Scientist: The target is a bacterial rRNA maturation factor.

Target sequence: MIKVLVTKQSNYPVKVPAIKKKLADFFTQKGIVSDAEVTVAIVGEKKMKEIGAKYLKDGKLHNVLSFVAEDVKGKFVYPPDDKIRLGEIIVCYPVAVKESIEEGVLIDERVYELIEHGALHLLGFHHEDQV

Starting minibinder sequence: GDEVESLPEMVFRAFDDGGDELGIALALLAQFAAEERRARGEPISKEAFRYTRSELRELLERLFRRDPELANLDLVRERLAQ

Predicted structure:
């Protein structure tokens, strides 16, 4: 069972139940069969700049960032509970809105595209999200 | 309306000014506009999101009829009345 936790910095109008279902299905399709947990955080521009400065030292405004949990990174370290923590995916909602318009897709579609991109990064499919 | 506005630029300005409530309301309006265009088989492009204030008020009224309980749509009305 894959648990998806969604947090929002403001009342961003994202489709939380759809995100939970799609992302859980995505990880299942990718072969995650153990009990696992992933966090998705929807944030504004100021928070995303803070995260980029603190953890990437680049000061850039990113559309999505992801951070692999130590459980996944180590692979052979026993977790203290039954769940594998996959990591955290952080999406900047104002940037997602801008990109949806530029790409000609719905805002909800672009938000999930960014989440899925972050999920690929958590699984080790590196496309260098920062470029 | 007499002035043409870019709805995406309105969204970004609202978020940049720290007006998350207005920014969210404008994003809901932009999403609704995109949904209407797609339902008509029309492309969703940035040029399609340019409106007179009269057109934006009509769009806002249609969104309100669909979802009369959406929070903060009054903020959009106030912005358009300036």
């Amino acid at each position: 069972m894959i648990k998806v936790l969604v947090t929002k910095q403001s009342n961003y109008p994202v489709k939380v139940p759809a995100i939970k279902k799609k992302l859980a299905d995505f990880f299942t399709q990718k072969g995650i069969v153990s009990d696992a947990e992933v966090t998705v955080a929807i944030v504004g521009e100021k928070k995303m700049k803070e995260i980029g400065a603190k953890y990437l030292k680049d000061g850039k405004l990113h559309n999505v960032l992801s951070f692999v949990a130590e459980d996944v990174k180590g692979k052979f370290v026993y977790p203290p509970d039954d769940k594998i923590r996959l990591g955290e995916i952080i999406v900047c909602y104002p940037v997602a809105v801008k990109e949806s318009i530029e790409e000609g897709v719905l805002i909800d579609e672009r938000v999930y595209e960014l989440i899925e991109h972050g999920a690929l990064h958590l699984l080790g499919f590196h496309h260098e999200d920062q470029v | 309306g007499d002035e043409v506005e870019s709805l995406p630029e309105m969204v970004f300005r609202a978020f940049d000014d720290g007006g998350d409530e207005l920014g969210i309301a404008l994003a809901l309006l932009a999403q609704f506009a995109a949904e209407e265009r797609r339902a008509r088989g029309e492309p969703i492009s940035k040029e399609a999101f340019r409106y007179t204030r009269s057109e934006l008020r009509e769009l806002l009224e249609r969104l309100f009829r669909r979802d009369p309980e959406l929070a903060n749509l009054d903020l959009v009305r106030e912005r358009l009345a300036q």

All structures and binding effects here are computed predictions, with no experimental measurement behind them. What does L28K do in the binder's second helix?

Colleague: It is predicted to be damaging. Lysine rests against target Pro13 just as leucine does, so the cost may come from placing a charge beside that nonpolar ring. The starting design remains the running best.

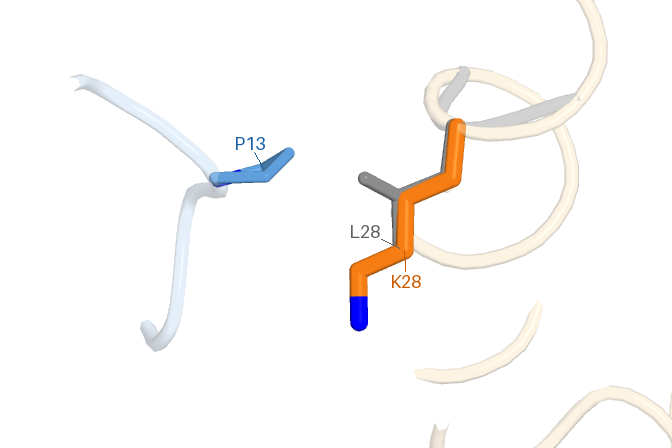
L28K beside target Pro13, with the old side chain in gray, the new one in orange and the target in blue. Here and below, any dashes link polar atoms that lie close in one sampled model; some don't hold up in repeat predictions, and the text doesn't count them.

Scientist: What about I24E, in the same helix?

Colleague: The modelled interface deteriorates sharply. Isoleucine lies along target Asn11, Tyr12 and Pro13. Glutamate hydrogen-bonds to target Ser10 and the Asn11 backbone but leaves both rings, while binder Asp20 loses its own bond to Ser10. The new polar contacts probably cannot repay the lost nonpolar packing.

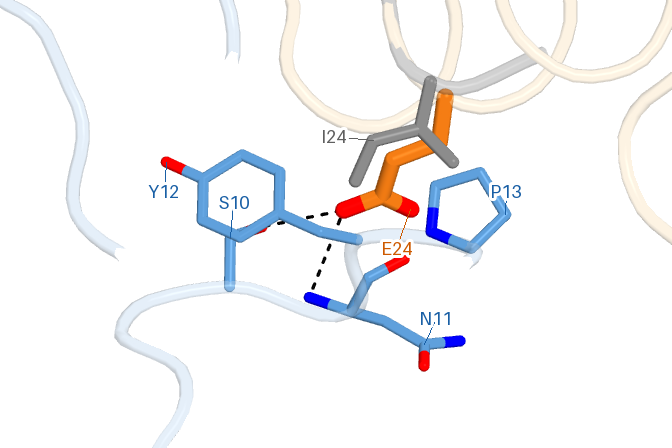
I24E with target Ser10, Asn11, Tyr12 and Pro13.

Scientist: And A27P, one turn further along?

Colleague: That variant is expected to be a weaker binder. Alanine sits against target Val97, whereas proline meets Tyr93, and the bond from binder Asp20 to target Ser10 disappears. Proline lacks a backbone amide hydrogen, so it may also distort the helix.

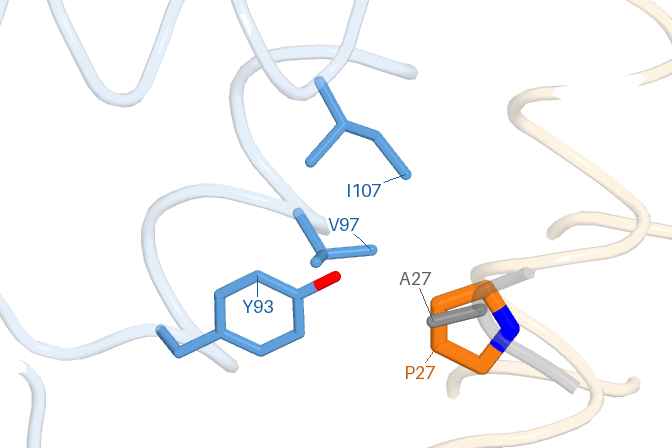
A27P with target Tyr93, Val97 and Ile107.

Scientist: How does F15D fare in the first helix?

Colleague: It comes out behind in the prediction. Phenylalanine lies against target Tyr93 and Pro94. Aspartate keeps Pro94 and hydrogen-bonds to target Tyr12 and the Glu45 backbone, but binder Phe12 leaves target Lys98. An aromatic ring likely suits this patch better than a negative charge near Glu45.

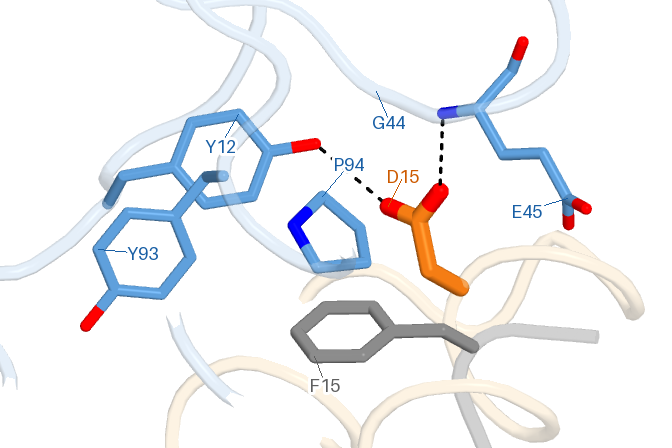
F15D with target Tyr12, Glu45, Tyr93 and Pro94.

Scientist: Back in the second helix, what happens with L28A?

Colleague: The modelled interface improves, and this becomes the running best. Alanine only grazes target Pro13, which leucine touches more fully, and binder Asp20 loses its bond to target Ser10. The contacts don't explain the gain, though alanine's preference for helices could contribute.

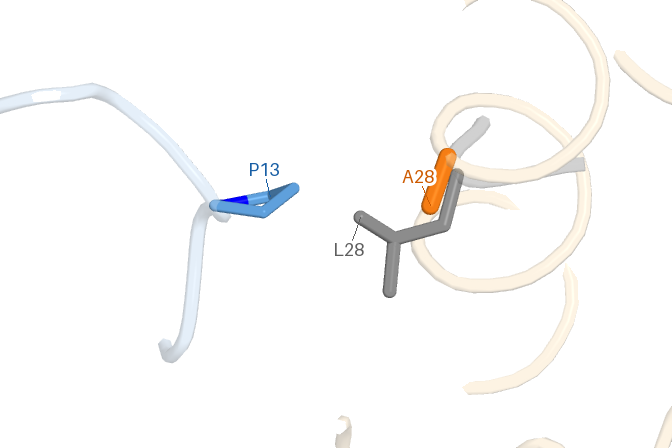
L28A beside target Pro13.

Scientist: With Ala28 carried forward, what does I44L do in the loop after that helix?

Colleague: It is predicted to be advantageous and joins the running best. Isoleucine touches target Gly104, Val105 and Leu106, while leucine touches just Gly104 and Val105. Both offer nonpolar surface to this target loop, and the contacts give no clear reason to prefer leucine.

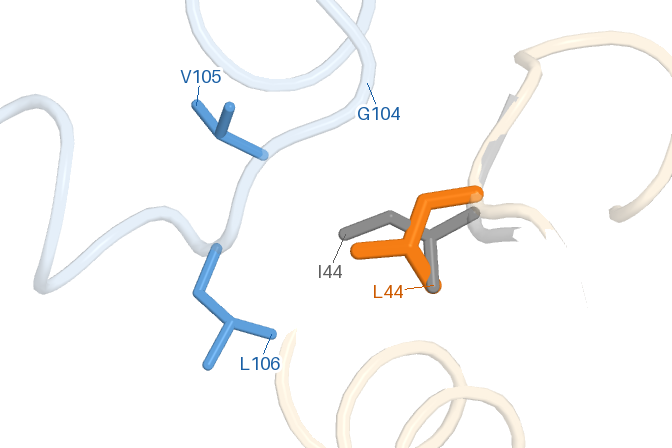
I44L with target Gly104, Val105 and Leu106.

Scientist: Suppose F12L in the first helix is paired with L44A.

Colleague: The pair falls far behind in the prediction. Binder residue 12 keeps target Lys98 but trades Ile101 for Glu45, and residue 44 leaves target Gly104 and Val105 for Glu103. Both exchange nonpolar partners for acidic ones, a plausible cost that can't be assigned to either substitution alone.

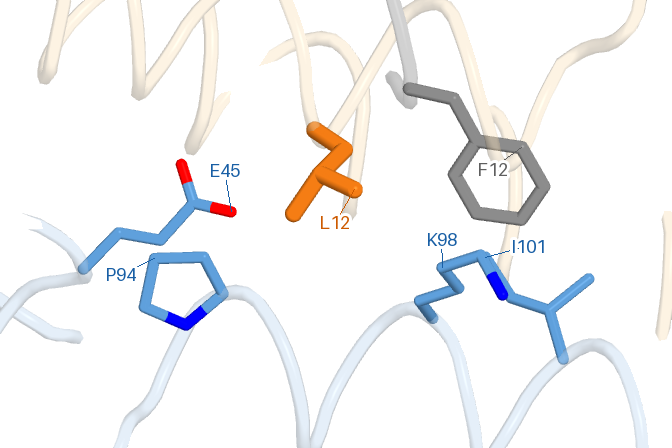
F12L with target Glu45, Pro94, Lys98 and Ile101.

Scientist: What about K46W, in the binder's loop?

Colleague: Weaker binding is expected. Lysine leans on target Ile101; tryptophan keeps that contact, adds Gly104 and hydrogen-bonds to the Val105 backbone. However, binder Gln31 and Glu35 both lose target Leu106, suggesting that accommodating the large ring disturbs packing elsewhere.

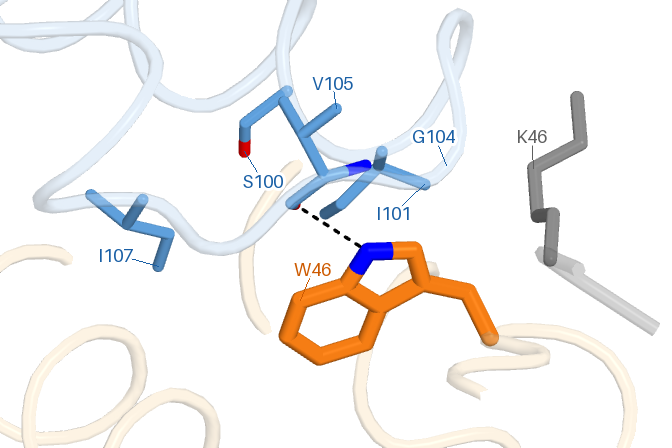
K46W with target Ile101, Gly104 and Val105.

Scientist: And A27M together with K46V?

Colleague: That combination is predicted to be severely damaging. In the running best, binder Ala27 meets target Val97 and binder Lys46 meets target Ile101. The variant cannot be placed reliably on the target, so there are no new contacts to interpret.

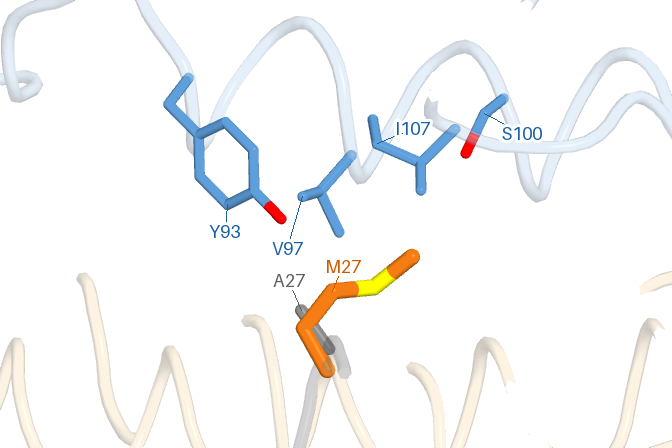
A27M with target Tyr93, Val97, Ser100 and Ile107.

Scientist: How do I24A and A30W fare, both in the second helix?

Colleague: They come out ahead in the prediction, and both enter the running best. Residue 24 keeps target Tyr12 but gives up Pro13. At position 30, where alanine has no lasting contact, tryptophan reaches target Ile101 and Ile107. Binder Val11, Phe12 and Asp20 also gain contacts. Covering those isoleucines plausibly helps, although neither substitution is isolated.

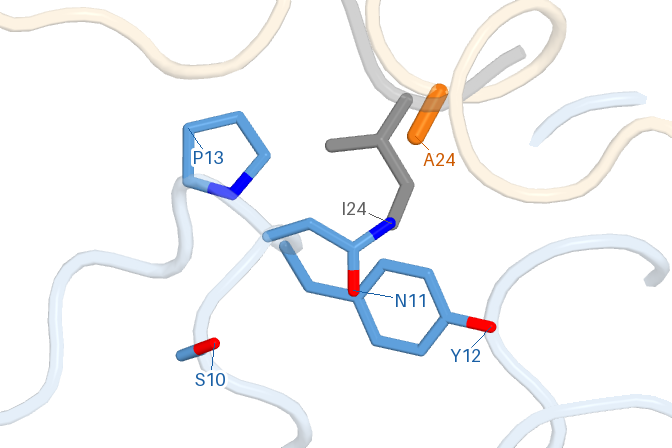
I24A with target Ser10, Asn11, Tyr12 and Pro13.

Scientist: What does E21D do near the start of that helix?

Colleague: It is predicted to be tolerated, without displacing the running best. Glutamate only brushes target Asn11, while the shorter aspartate hydrogen-bonds to it. Binder Ala71 loses its contact with that same asparagine, which may offset the new bond.

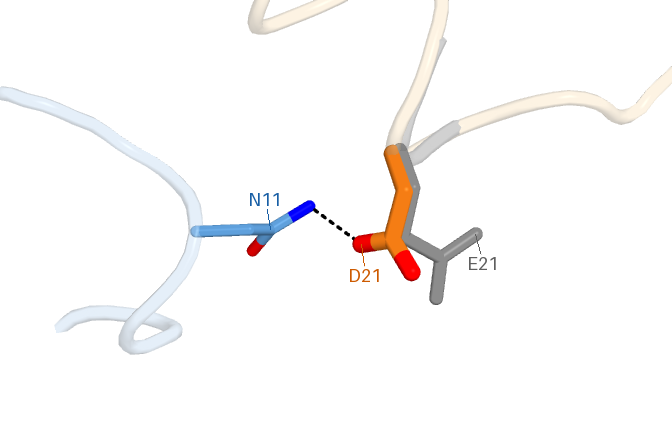
E21D beside target Asn11.

Scientist: What if A24F is combined with W30V?

Colleague: This is expected to be a much weaker binder. Phenylalanine adds target Tyr93 to alanine's Tyr12 contact, and valine still reaches target Ile101 and Ile107. Yet the recently gained contacts of binder Val11, Phe12 and Asp20 vanish. More bulk at one site and less at the other may change how the helices sit.

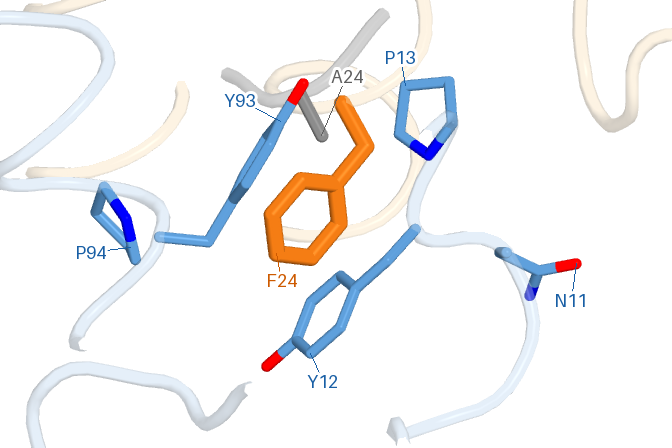
A24F with target Tyr12, Pro13 and Tyr93.

Scientist: And D16T, in the first helix?

Colleague: The prediction is essentially unchanged, so aspartate stays. Binder Asp16 forms a salt bridge with target Lys98, whereas threonine finds no steady partner. That charge pair seems to add little, perhaps because water competes for both groups.

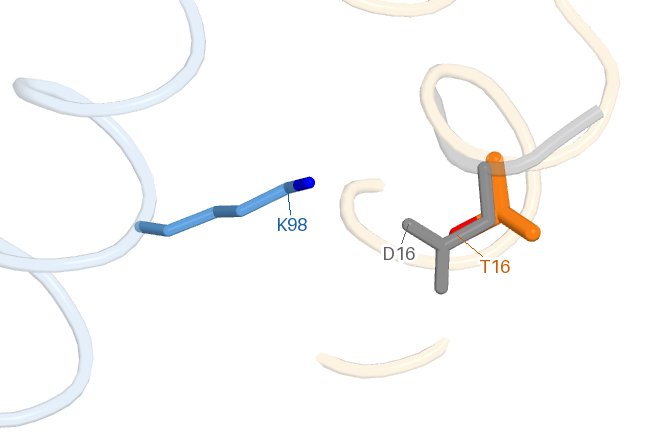
D16T beside target Lys98.

Scientist: How about F12W with A24T?

Colleague: They come out level in the prediction and are not carried forward. Tryptophan retains phenylalanine's contacts with target Lys98 and Ile101 but loses Glu102, and threonine touches target Tyr12 as alanine does. Keeping one side chain aromatic and the other fairly small apparently preserves the fit.

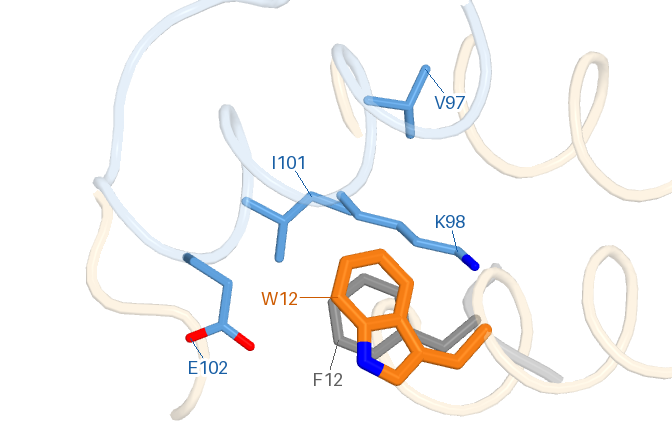
F12W with target Val97, Lys98, Ile101 and Glu102.

Scientist: What happens with F12Q and A27M?

Colleague: The modelled interface deteriorates greatly. Glutamine still meets target Lys98 and Ile101, without an aromatic face. Methionine extends beyond target Val97 to Pro13 and Ile107, while binder Trp30 loses Ile107 and binder Gln31 loses its bond to that residue's backbone. Crowding by methionine would fit both variants containing it, but each carries another substitution.

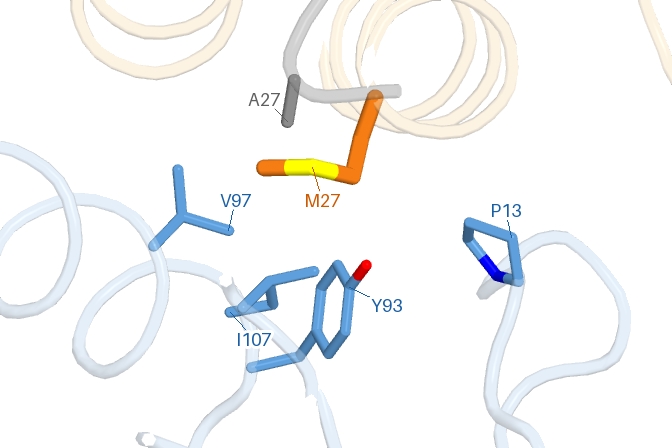
A27M with target Pro13, Tyr93, Val97 and Ile107.

Scientist: And D20E with W30Y, in the second helix?

Colleague: Binding is expected to be similar, and the running best stands. Aspartate hydrogen-bonds to target Gln9, Asn11 and Tyr12, while glutamate keeps only the Tyr12 bond. Tyrosine covers target Ile101 and Ile107 like tryptophan. This suggests that another aromatic ring can serve, and that the full hydrogen-bond network is not essential.

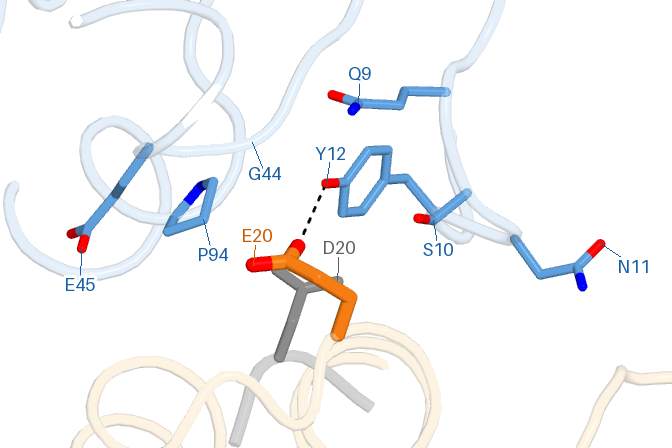
D20E with target Gln9, Asn11 and Tyr12.

Scientist: What about the neighbouring substitutions W30F and Q31W?

Colleague: Together they are predicted to be damaging. Phenylalanine keeps target Ile101 and Ile107 and adds Val97. Binder Gln31 hydrogen-bonds to the target backbone at Ile107 and Asp108, and to the Asp108 side chain. Its replacement spreads onto target Pro13, Val14 and Lys15 but makes none of those bonds. Their loss is a likely cost, though W30F may contribute.

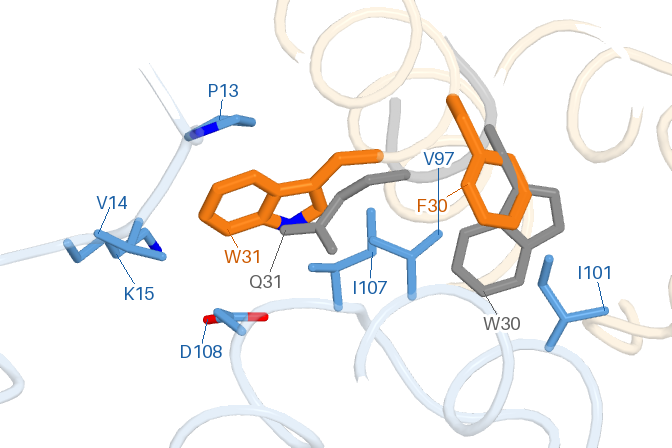
W30F and Q31W with target Pro13, Lys15, Val97, Ile101, Ile107 and Asp108.

Scientist: What does L44I do, restoring the original loop residue?

Colleague: The modelled interface holds steady, and leucine is retained. Both side chains lie against target Gly104 and Val105. Leucine's earlier advantage does not show here, so it may depend on the rest of the binder.

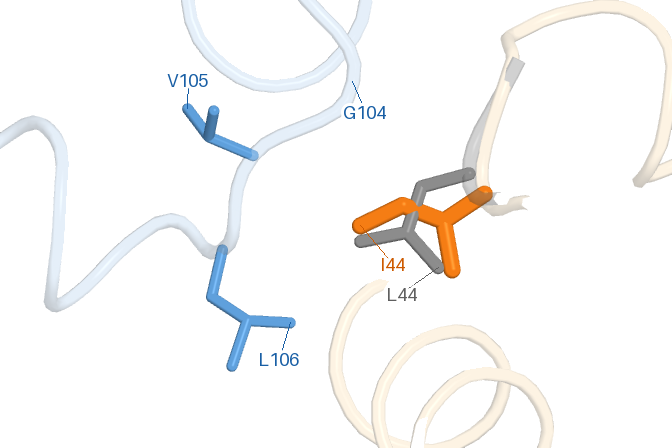
L44I with target Gly104, Val105 and Leu106.

Scientist: And D16S, in the first helix?

Colleague: It is predicted to be tolerated, with no gain to carry forward. Serine gives up aspartate's salt bridge to target Lys98 and makes no persistent contact. As with threonine, the bridge appears dispensable.

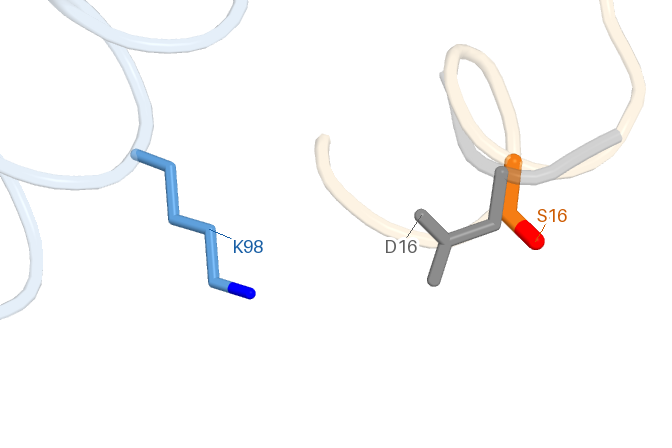
D16S beside target Lys98.

Scientist: Which design is best overall?

Colleague: The one carrying I24A, L28A, A30W and I44L. It comes out far ahead of the start in the prediction, with a confidently modelled interface.

Its sequence is: GDEVESLPEMVFRAFDDGGDELGAALAALWQFAAEERRARGEPLSKEAFRYTRSELRELLERLFRRDPELANLDLVRERLAQ

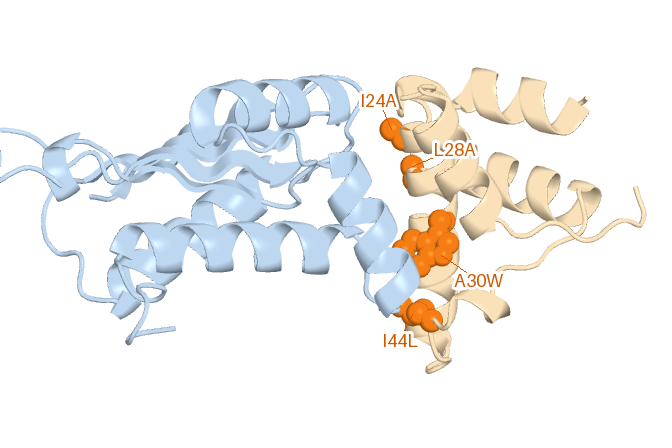
The whole final complex, with the target in pale blue, the binder in pale orange and the side chains that differ from the start as orange spheres.

Scientist: So what does this target want from a binder?

Colleague: The predictions favor nonpolar cover over target Pro94, Val97, Ile101 and Ile107, with aromatic residues at binder positions 12, 15 and 30. They favor leucine or isoleucine at binder position 44 against target Gly104 and Val105, a small residue at position 24 beside target Tyr12, and alanine at binder positions 27 and 28.

Among polar contacts, they favor keeping binder Gln31 bonded to the target backbone at Ile107 and Asp108. Either acidic residue seems acceptable at binder positions 20 and 21, and position 16 needs no salt bridge.

They argue against aspartate at binder position 15, glutamate at 24, proline at 27, lysine at 28 and tryptophan at 46. Paired substitutions also caution, less directly, against bulk at 24, 27 or 31, alanine at 44, and losing the rings at 12 or 30. Extra contacts are no assurance of better predicted binding when they displace existing ones.